Mutating a nanobody against acylphosphatase

The target is acylphosphatase: MKRKRLTIHGRVQGVGFRAAAKQKADYLGICGWVKNQPDGTVLMEAEGEETVLNTFVDEISKGPTPFSSIRHIDQEDREDSKQHNKFKVIH

The starting nanobody is: QVQLQESGGGLVQAGGSLRLSCAASGRTSSILIMGWFRQAPGKEREFVAAINWREGTTNYADSVKGRFTISRDNAKNTVYLQMNSLKPEDTAVYYCAALARVTPTEERVYWGQGTQVTVSS

Backbone model:
């Protein structure tokens, strides 16, 4: 079980990013949350099995909707302890 | 639940202009974003421009900045793409797209059928 915090830069707010991220997380069994930040970035915490989590991050980095475009993602590893039981969109 | 109909494509010489239109019908109150994508033969569909329906803010692909302008007519639920200084590399099928809220937590992307733009040298 791995947990990451992601700060996602680019054309990422107002483009359906959070909802698409939730759909992909639910499909892969990834838990955590996602929210828009005042600075225009999207902040996300994601946890799951290492291989599945890496797949999720890779898919997010490609832009989860056609309207989104990822410039780069700052990733930070977090403690390995499980913190979440579902993936939530925070408004 | 949202239907999109493009119009305004055609053949134009390099340096010329065209104006594309996309009329939305159905549950148009759920639309969050409308925009344009294009696909040239043998290439992937690429983003061109988008407008946030409520705020009116716009986004453009770097390749079209300064040449293309997206706008909207609220009364007609229509977005426009004004394409100036057209180049042969702008030749593509142009698709209108809309991001619409289908539930409180789910959005969906709807696509038009596409309109051909051909720019001759």
């Amino acid at each position: 079980m791995k947990r990451k915090r992601l700060t996602i830069h680019g054309r990422v707010q107002g483009v359906g990013f959070r909802a698409a991220a939730k759909q992909k997380a639910d499909y892969l069994g990834i838990c955590g949350w996602v929210k828009n930040q005042p600075d225009g970035t999207v902040l996300m915490e994601a946890e799951g099995e290492e291989t599945v989590l890496n797949t999720f991050v890779d898919e997010i980095s490609k832009g989860p909707t056609p309207f989104s475009s990822i410039r780069h993602i700052d990733q930070e590893d977090r403690e390995d302890s499980k913190q979440h039981n579902k993936f939530k969109v925070i408004h | 639940q949202v239907q999109l109909q493009e119009s305004g494509g055609g053949l134009v010489q390099a340096g010329g202009s065209l104006r594309l239109s996309c009329a939305a019908s159905g549950r148009t109150s759920s639309i969050l974003i409308m925009g344009w994508f294009r696909q040239a033969p043998g290439k992937e569909r690429e983003f061109v421009a988008a407008i946030n329906w409520r705020e009116g803010t716009t986004n453009y692909a770097d390749s079209v900045k300064g040449r293309f302008t997206i706008s909207r007519d609220n009364a007609k639920n229509t977005v426009y793409l004004q394409m100036n200084s057209l180049k042969p590399e702008d030749t593509a099928v142009y698709y209108c797209a809309a991001l619409a809220r289908v539930t409180p937590t789910e959005e969906r992307v709807y696509w038009g059928q596409g309109t051909q733009v051909t720019v001759s040298s």

Every structure and binding outcome here is a computed prediction, not a laboratory measurement.

Problem 1. The first step makes A50T and N52T in the nanobody's CDR2 loop. A50 rests against the target's F67, and N52 grazes its G14. How does predicted binding respond?

Solution. It hardly changes, so the starting design remains the parent, the one to be mutated next. T50 still meets target F67, while T52 has no stable partner. Elsewhere, a new contact with target H91 may offset packing lost at R11 and V15.

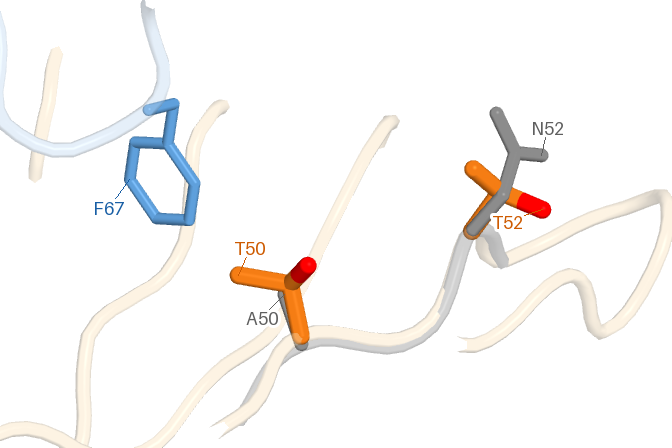
A50T and N52T near target F67, with the parent overlaid on the new pose, old side chains gray, new ones orange and target residues blue. Each close-up shows one of several predicted models, with close polar atoms joined by dashes; the text follows the consensus of the predictions, so the two can differ.

Problem 2. A50 and CDR3's A97 both lie against target F67. What follows from A50V with A97R?

Solution. Predicted binding is weaker, and the parent stays. No reliable pose emerges. Since threonine, similar in size to valine, appears acceptable at 50, suspicion falls on the long, charged arginine beside a nonpolar ring.

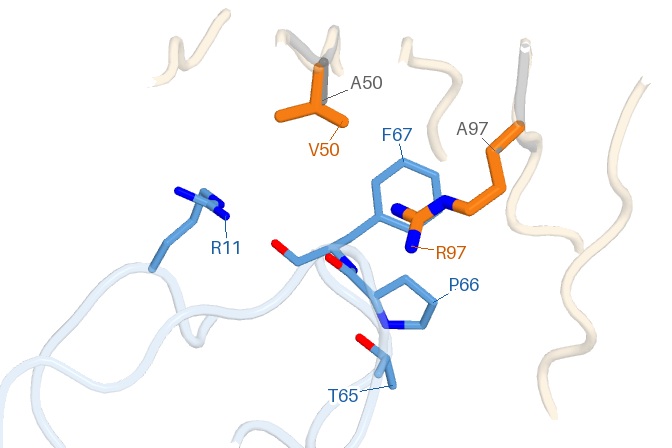
A50V and A97R overlaid on the parent's pose, near target R11, T65, P66 and F67.

Problem 3. In CDR3, A97 touches target F67 and V109 touches target P66. What do A97M and V109S do?

Solution. The pair is predicted to be harmful and is dropped. The variant cannot be placed confidently, but methionine may crowd the phenylalanine, and serine offers the proline less nonpolar surface.

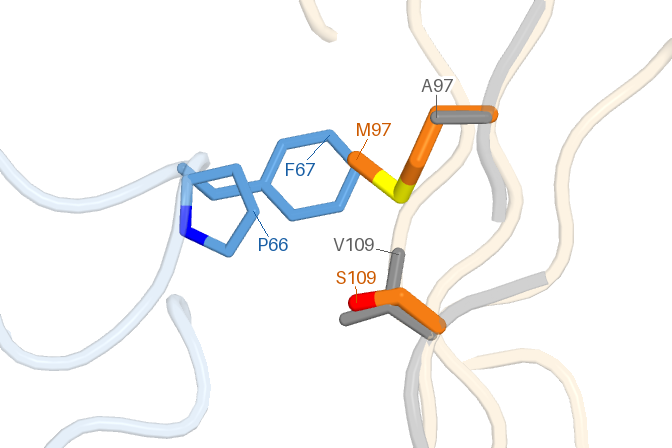
V109S and A97M on the parent's pose, beside target P66 and F67.

Problem 4. Now A97M accompanies I33S in CDR1. Both original residues contact target F67, and I33 also meets target V15. How does this combination fare?

Solution. Predicted affinity is lower, so the parent stands. The pose is again uncertain. All three variants that enlarge A97 lose ground, suggesting limited room there, although each carries a second mutation.

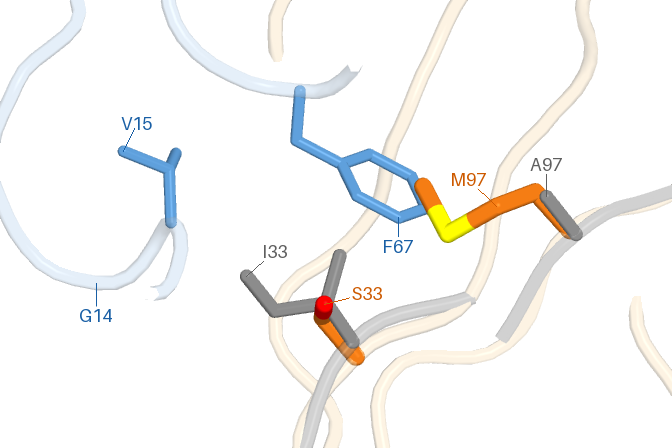
I33S and A97M on the parent's pose, with target G14, V15 and F67.

Problem 5. Neither E55 in CDR2 nor T103 in CDR3 consistently touches the target. Do E55A and T103S matter?

Solution. They are predicted to be harmless but are not retained. That fits their lack of contacts in the parent, though the variant has no dependable pose to confirm it.

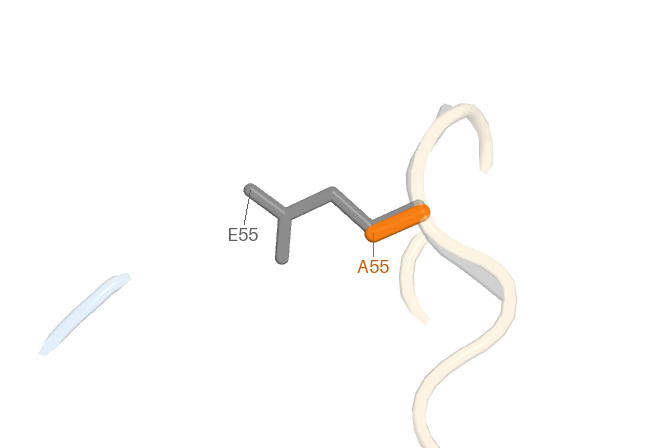
E55A on the parent's pose, with no target residue close enough to draw.

Problem 6. In CDR3, A98 brushes target F67 and E106 brushes target Q23. What comes of A98T with E106N?

Solution. Predicted affinity is about level, and the parent is unchanged. The new contacts are uncertain, but such marginal positions may have little to lose from modest substitutions.

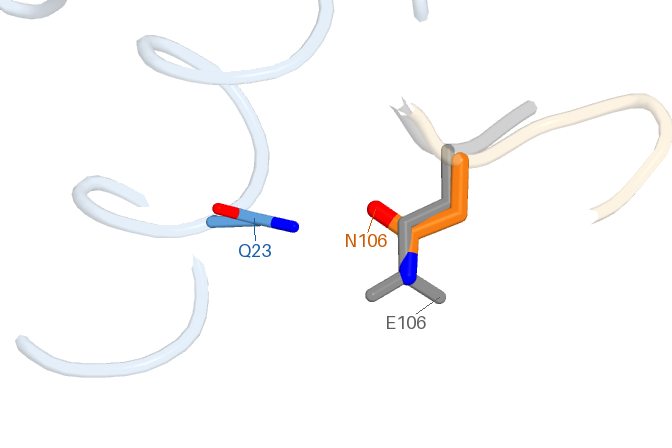
E106N on the parent's pose, near target Q23.

Problem 7. G35 in CDR1 just reaches target F67, while V109 sits against target P66. What is the effect of G35P and V109R?

Solution. Together they are predicted to diminish binding and are discarded. With no trustworthy pose, the reasons are tentative: proline may strain the backbone, and arginine brings charge to a nonpolar contact.

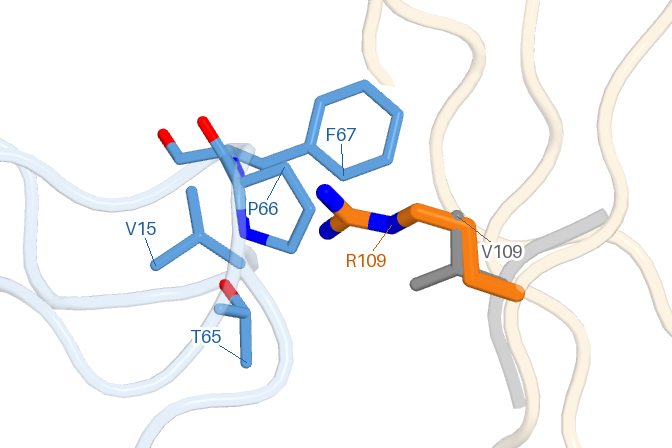
V109R on the parent's pose, with target V15, T65, P66 and F67.

Problem 8. N52 grazes target G14, and E107 in CDR3 lightly touches target A19 and Q23. What happens with N52E and E107L?

Solution. Predicted binding is much stronger, and this variant becomes the parent. L107 settles against the target's A19 and A20 and forms a backbone hydrogen bond to its Q23. E52 presses on target G14, and framework F47 reaches target F67. Leucine probably suits the helix's alanine methyl groups better than charged glutamate does, though either mutation could contribute.

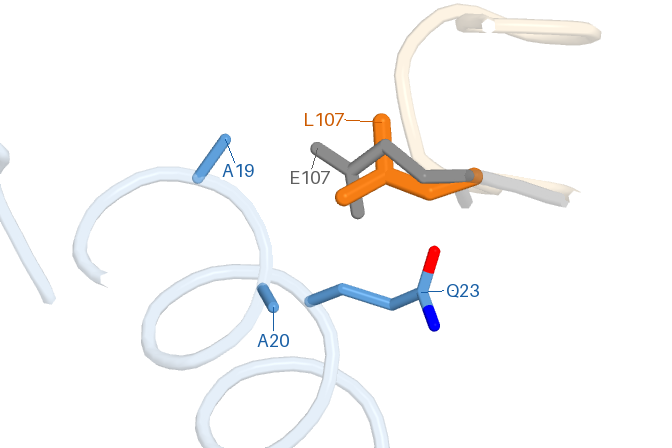
E107L beside target A19, A20 and Q23, with the previous binder overlaid on the new pose.

Problem 9. I33 contacts target V15 and F67, while T105 in CDR3 skims target Q23. How do I33V and T105R perform?

Solution. They are predicted to be advantageous, and both carry forward. Each keeps its predecessor's contacts. Elsewhere, the nanobody's E52 and E55 form salt bridges with target R18, E55 hydrogen-bonds to target H91, and framework W111 leaves target P66. The smaller valine may let the nanobody seat differently, but its effect is not isolated.

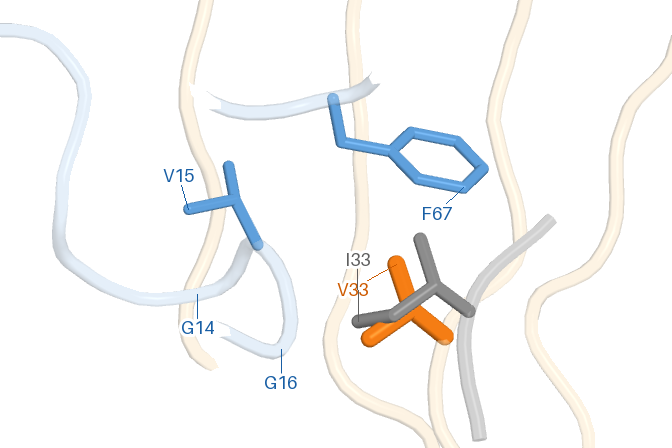
I33V with target G14, V15, G16 and F67.

Problem 10. V33 touches target V15 and F67, and CDR3's L99 touches target T65 and F67. What do V33Y and L99I bring?

Solution. Predicted affinity is far lower, so neither is kept. Y33 additionally reaches target G14 and G16, and I99 retains leucine's partners. However, E52 loses target G14, and E55 loses target R18 and H91. The bulky ring plausibly displaces CDR2.

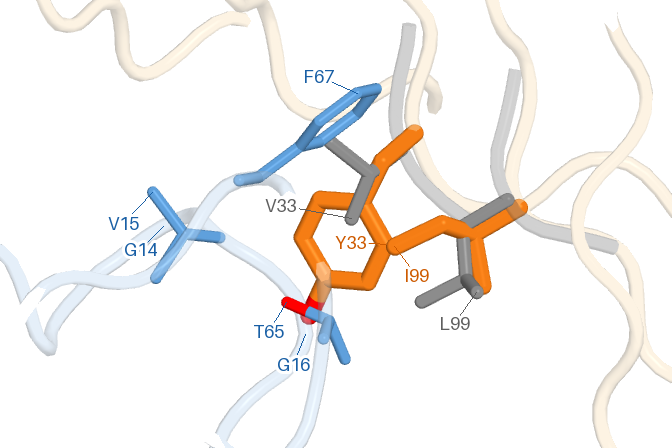
V33Y and L99I among target G14, V15, G16, T65 and F67.

Problem 11. In CDR2, A50 rests on target F67 and R54 only grazes target H91. What results from A50S with R54A?

Solution. The pair is predicted to be tolerated, without replacing the parent. S50 keeps target F67 and hydrogen-bonds to the backbone of target G14, while A54 has no lasting contact. The new bond may merely repay the cost of removing water from serine's hydroxyl.

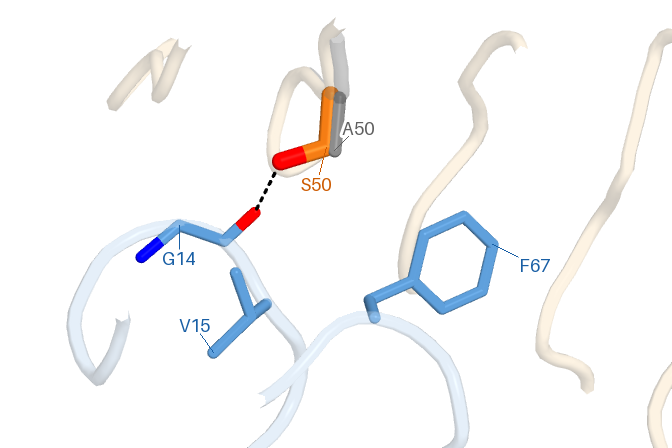
A50S next to target G14, V15 and F67.

Problem 12. G35 and E106 make glancing contact with target F67 and Q23, respectively. Where do G35V and E106N lead?

Solution. Predicted binding is weaker, and the parent holds. N106 stays marginal. V35 now presses on target F67, but the nanobody's V33 and F47 lose that ring, and its F37 loses target P66. Valine seems to occupy space that glycine leaves for the target's loop.

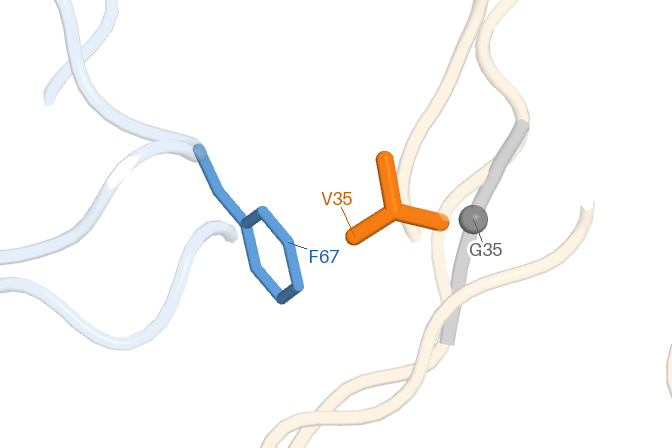
G35V beside target F67.

Problem 13. E52 contacts target G14 and pairs with target R18. L107 covers target A19, A20 and Q23, with a backbone hydrogen bond to the last. What do E52H and L107A change?

Solution. They are predicted to be damaging and are set aside. H52 keeps target G14 but lacks the salt bridge. A107 keeps the hydrogen bond but loses the packing. Uncovering the helix is a likely cost, although the lost charge may also matter.

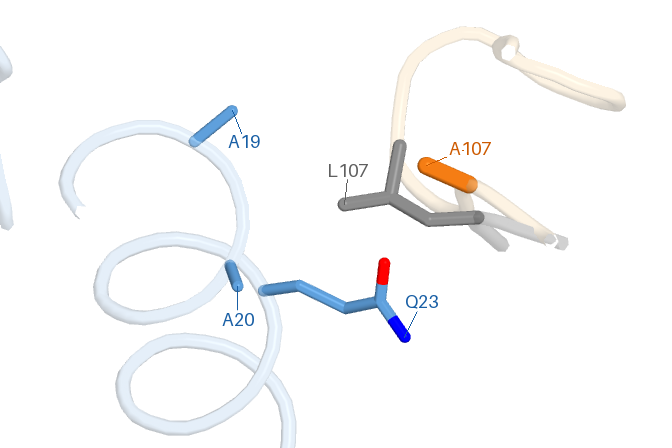
L107A facing target A19, A20 and Q23.

Problem 14. G35 and A98 each only brush target F67. What is the outcome of G35I with A98F?

Solution. Predicted binding is far weaker, leaving the parent in place. F98 finds no stable partner. I35 meets target F67 and, as in step 12, V33 and F47 lose that ring while F37 loses target P66. The repetition suggests crowding at 35, perhaps compounded by bulk at 98.

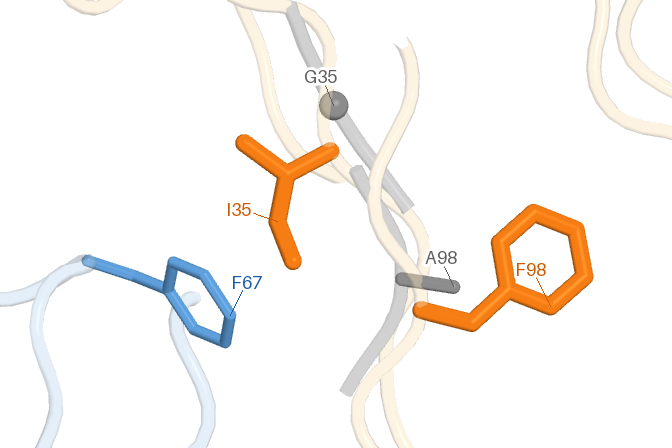
G35I and A98F with target F67.

Problem 15. S29 in CDR1 and T58 in CDR2 have no persistent target contacts. How does the design respond to S29F and T58P?

Solution. The mutations are predicted to boost binding, giving a new parent. Neither new residue engages the target. W111 regains target P66, while the salt bridges to target R18 and the hydrogen bond to target H91 disappear. These contacts do not explain the gain, though proline might stiffen CDR2.

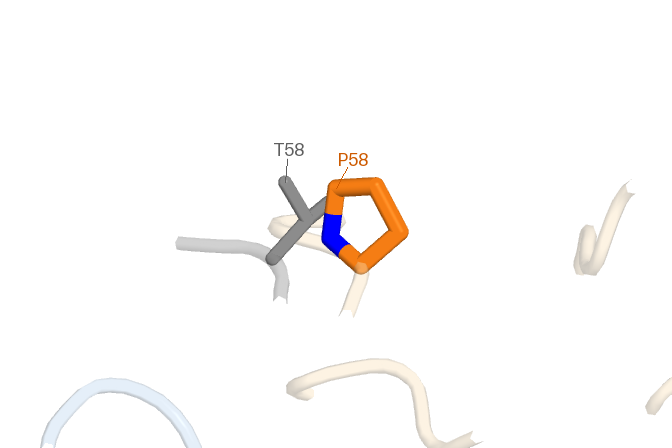
T58P, with no target residue near enough to show.

Problem 16. A50 lies against target F67, which A98 just reaches. What happens with A50Y and A98W?

Solution. This step is predicted to be very harmful and is not adopted. W98 remains peripheral. Y50 spreads over target R11, G14, V15 and F67 and hydrogen-bonds to the backbone of target Q13, while the nanobody's N59 loses its hold on target R11 and Q13. Tyrosine may be displacing a neighbor, and tryptophan may fit poorly within the nanobody.

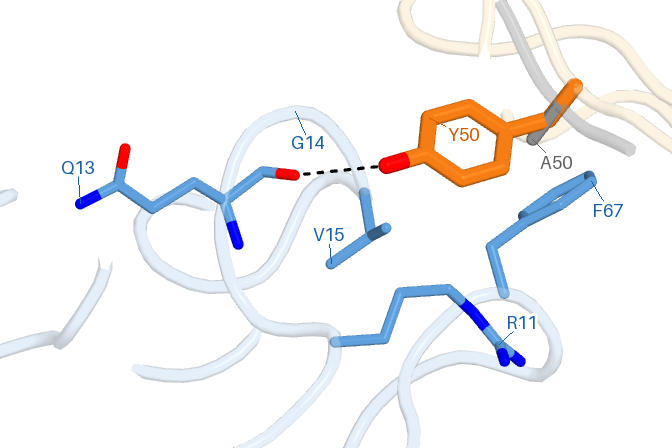
A50Y among target R11, Q13, G14, V15 and F67.

Problem 17. CDR2's N59 touches target R11 and hydrogen-bonds to the backbone of target Q13. L99 meets target G16, T65 and F67. What do N59E and L99T do?

Solution. Predicted affinity is essentially unchanged, and the parent is retained. E59 contacts target R11, G14 and V15 without the hydrogen bond, and T99 keeps only target T65. The nanobody's L32 gains target A19 and A20, while its L107 and W111 lose contacts. The gains and losses seem to cancel.

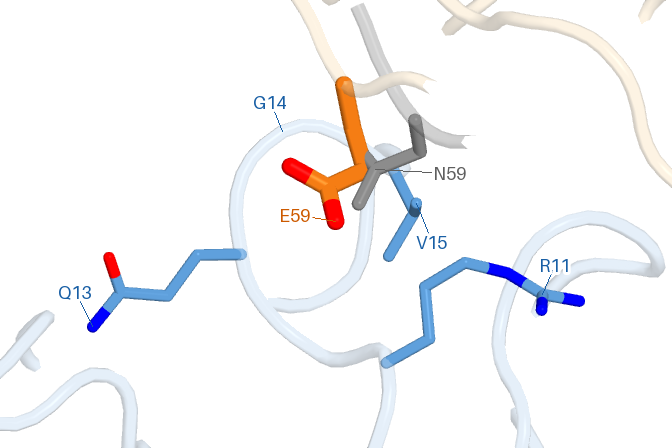
N59E near target R11, Q13, G14 and V15.

Problem 18. V33 sits against target V15 and F67, and V109 against target P66. How do V33Q and V109I fare?

Solution. Predicted affinity is much lower, and both are dropped. Each keeps its partners, and Q33 adds a hydrogen bond to the backbone of target G14, while L99 loses target G16. Burying a longer, polar side chain may cost more than the bond returns, though I109 could share responsibility.

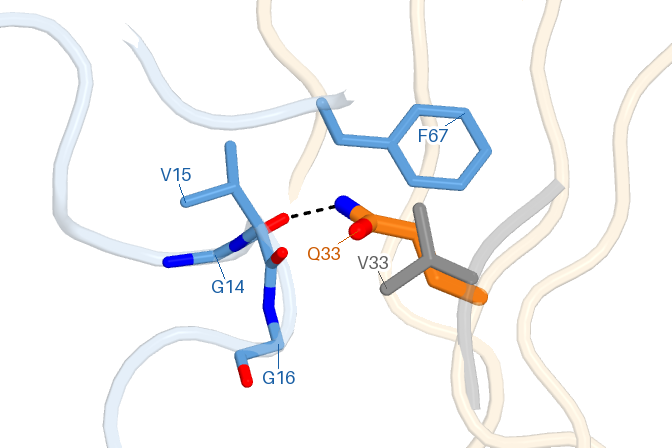
V33Q with target G14, V15, G16 and F67.

Problem 19. V33 contacts target V15 and F67, while R101 in CDR3 skims target A19. What follows from V33L and R101I?

Solution. Predicted binding is weaker, so the parent stays. L33 keeps valine's partners, I101 has no stable contact, and L107 no longer lies against target Q23. Leucine's shape may fit less well at 33, but the contacts leave the cause unclear.

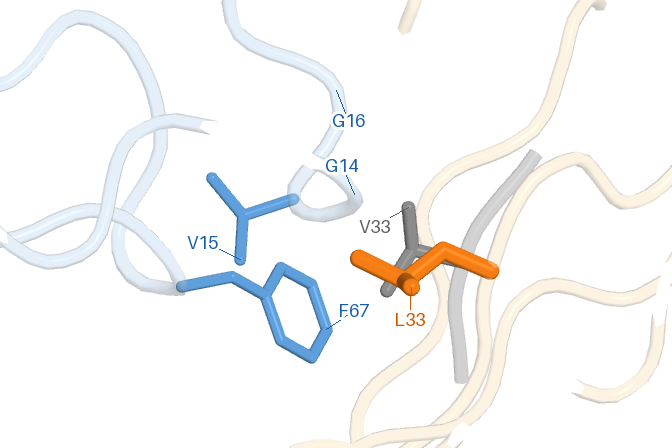
V33L beside target G14, V15, G16 and F67.

The best design comes from step 15 and carries S29F, I33V, N52E, T58P, T105R and E107L. Its interface is confidently modelled, and its predicted binding is far stronger than the starting nanobody's.

Its sequence is: QVQLQESGGGLVQAGGSLRLSCAASGRTFSILVMGWFRQAPGKEREFVAAIEWREGTPNYADSVKGRFTISRDNAKNTVYLQMNSLKPEDTAVYYCAALARVTPRELRVYWGQGTQVTVSS

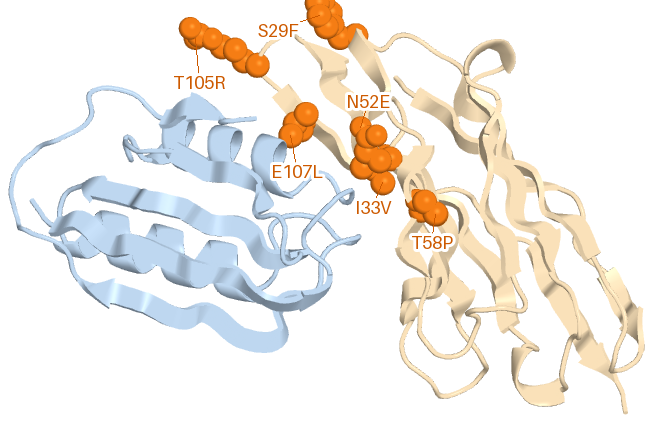
The final complex, with the target pale blue, the nanobody pale orange and side chains that differ from the start as orange spheres.

The predictions favor a nonpolar cradle for the target's P66 and F67, built from the nanobody's V33, A50, A97, L99 and V109 together with framework F37 and W111. This cradle appears to need room: glycine at 35, alanine at 97, a compact hydrophobic valine at 33, and a small residue at 50, where serine and threonine also seem tolerated.

Around it, they favor a hydrophobic leucine at 107 against the target's A19, A20 and Q23. The nanobody's E52 meets target G14, and its F47 and N59 meet target R11, with N59 also bonding to the backbone of target Q13. Salt bridges to target R18 appear dispensable.

Because the mutations come in pairs, these individual preferences are inferences. The predictions argue against enlarging nanobody positions 35 or 97, placing aromatic rings at 33, 50 or 98, and putting polar residues at 33 or 109. An extra contact or hydrogen bond seems to offer little when it disturbs the fit around the target's F67.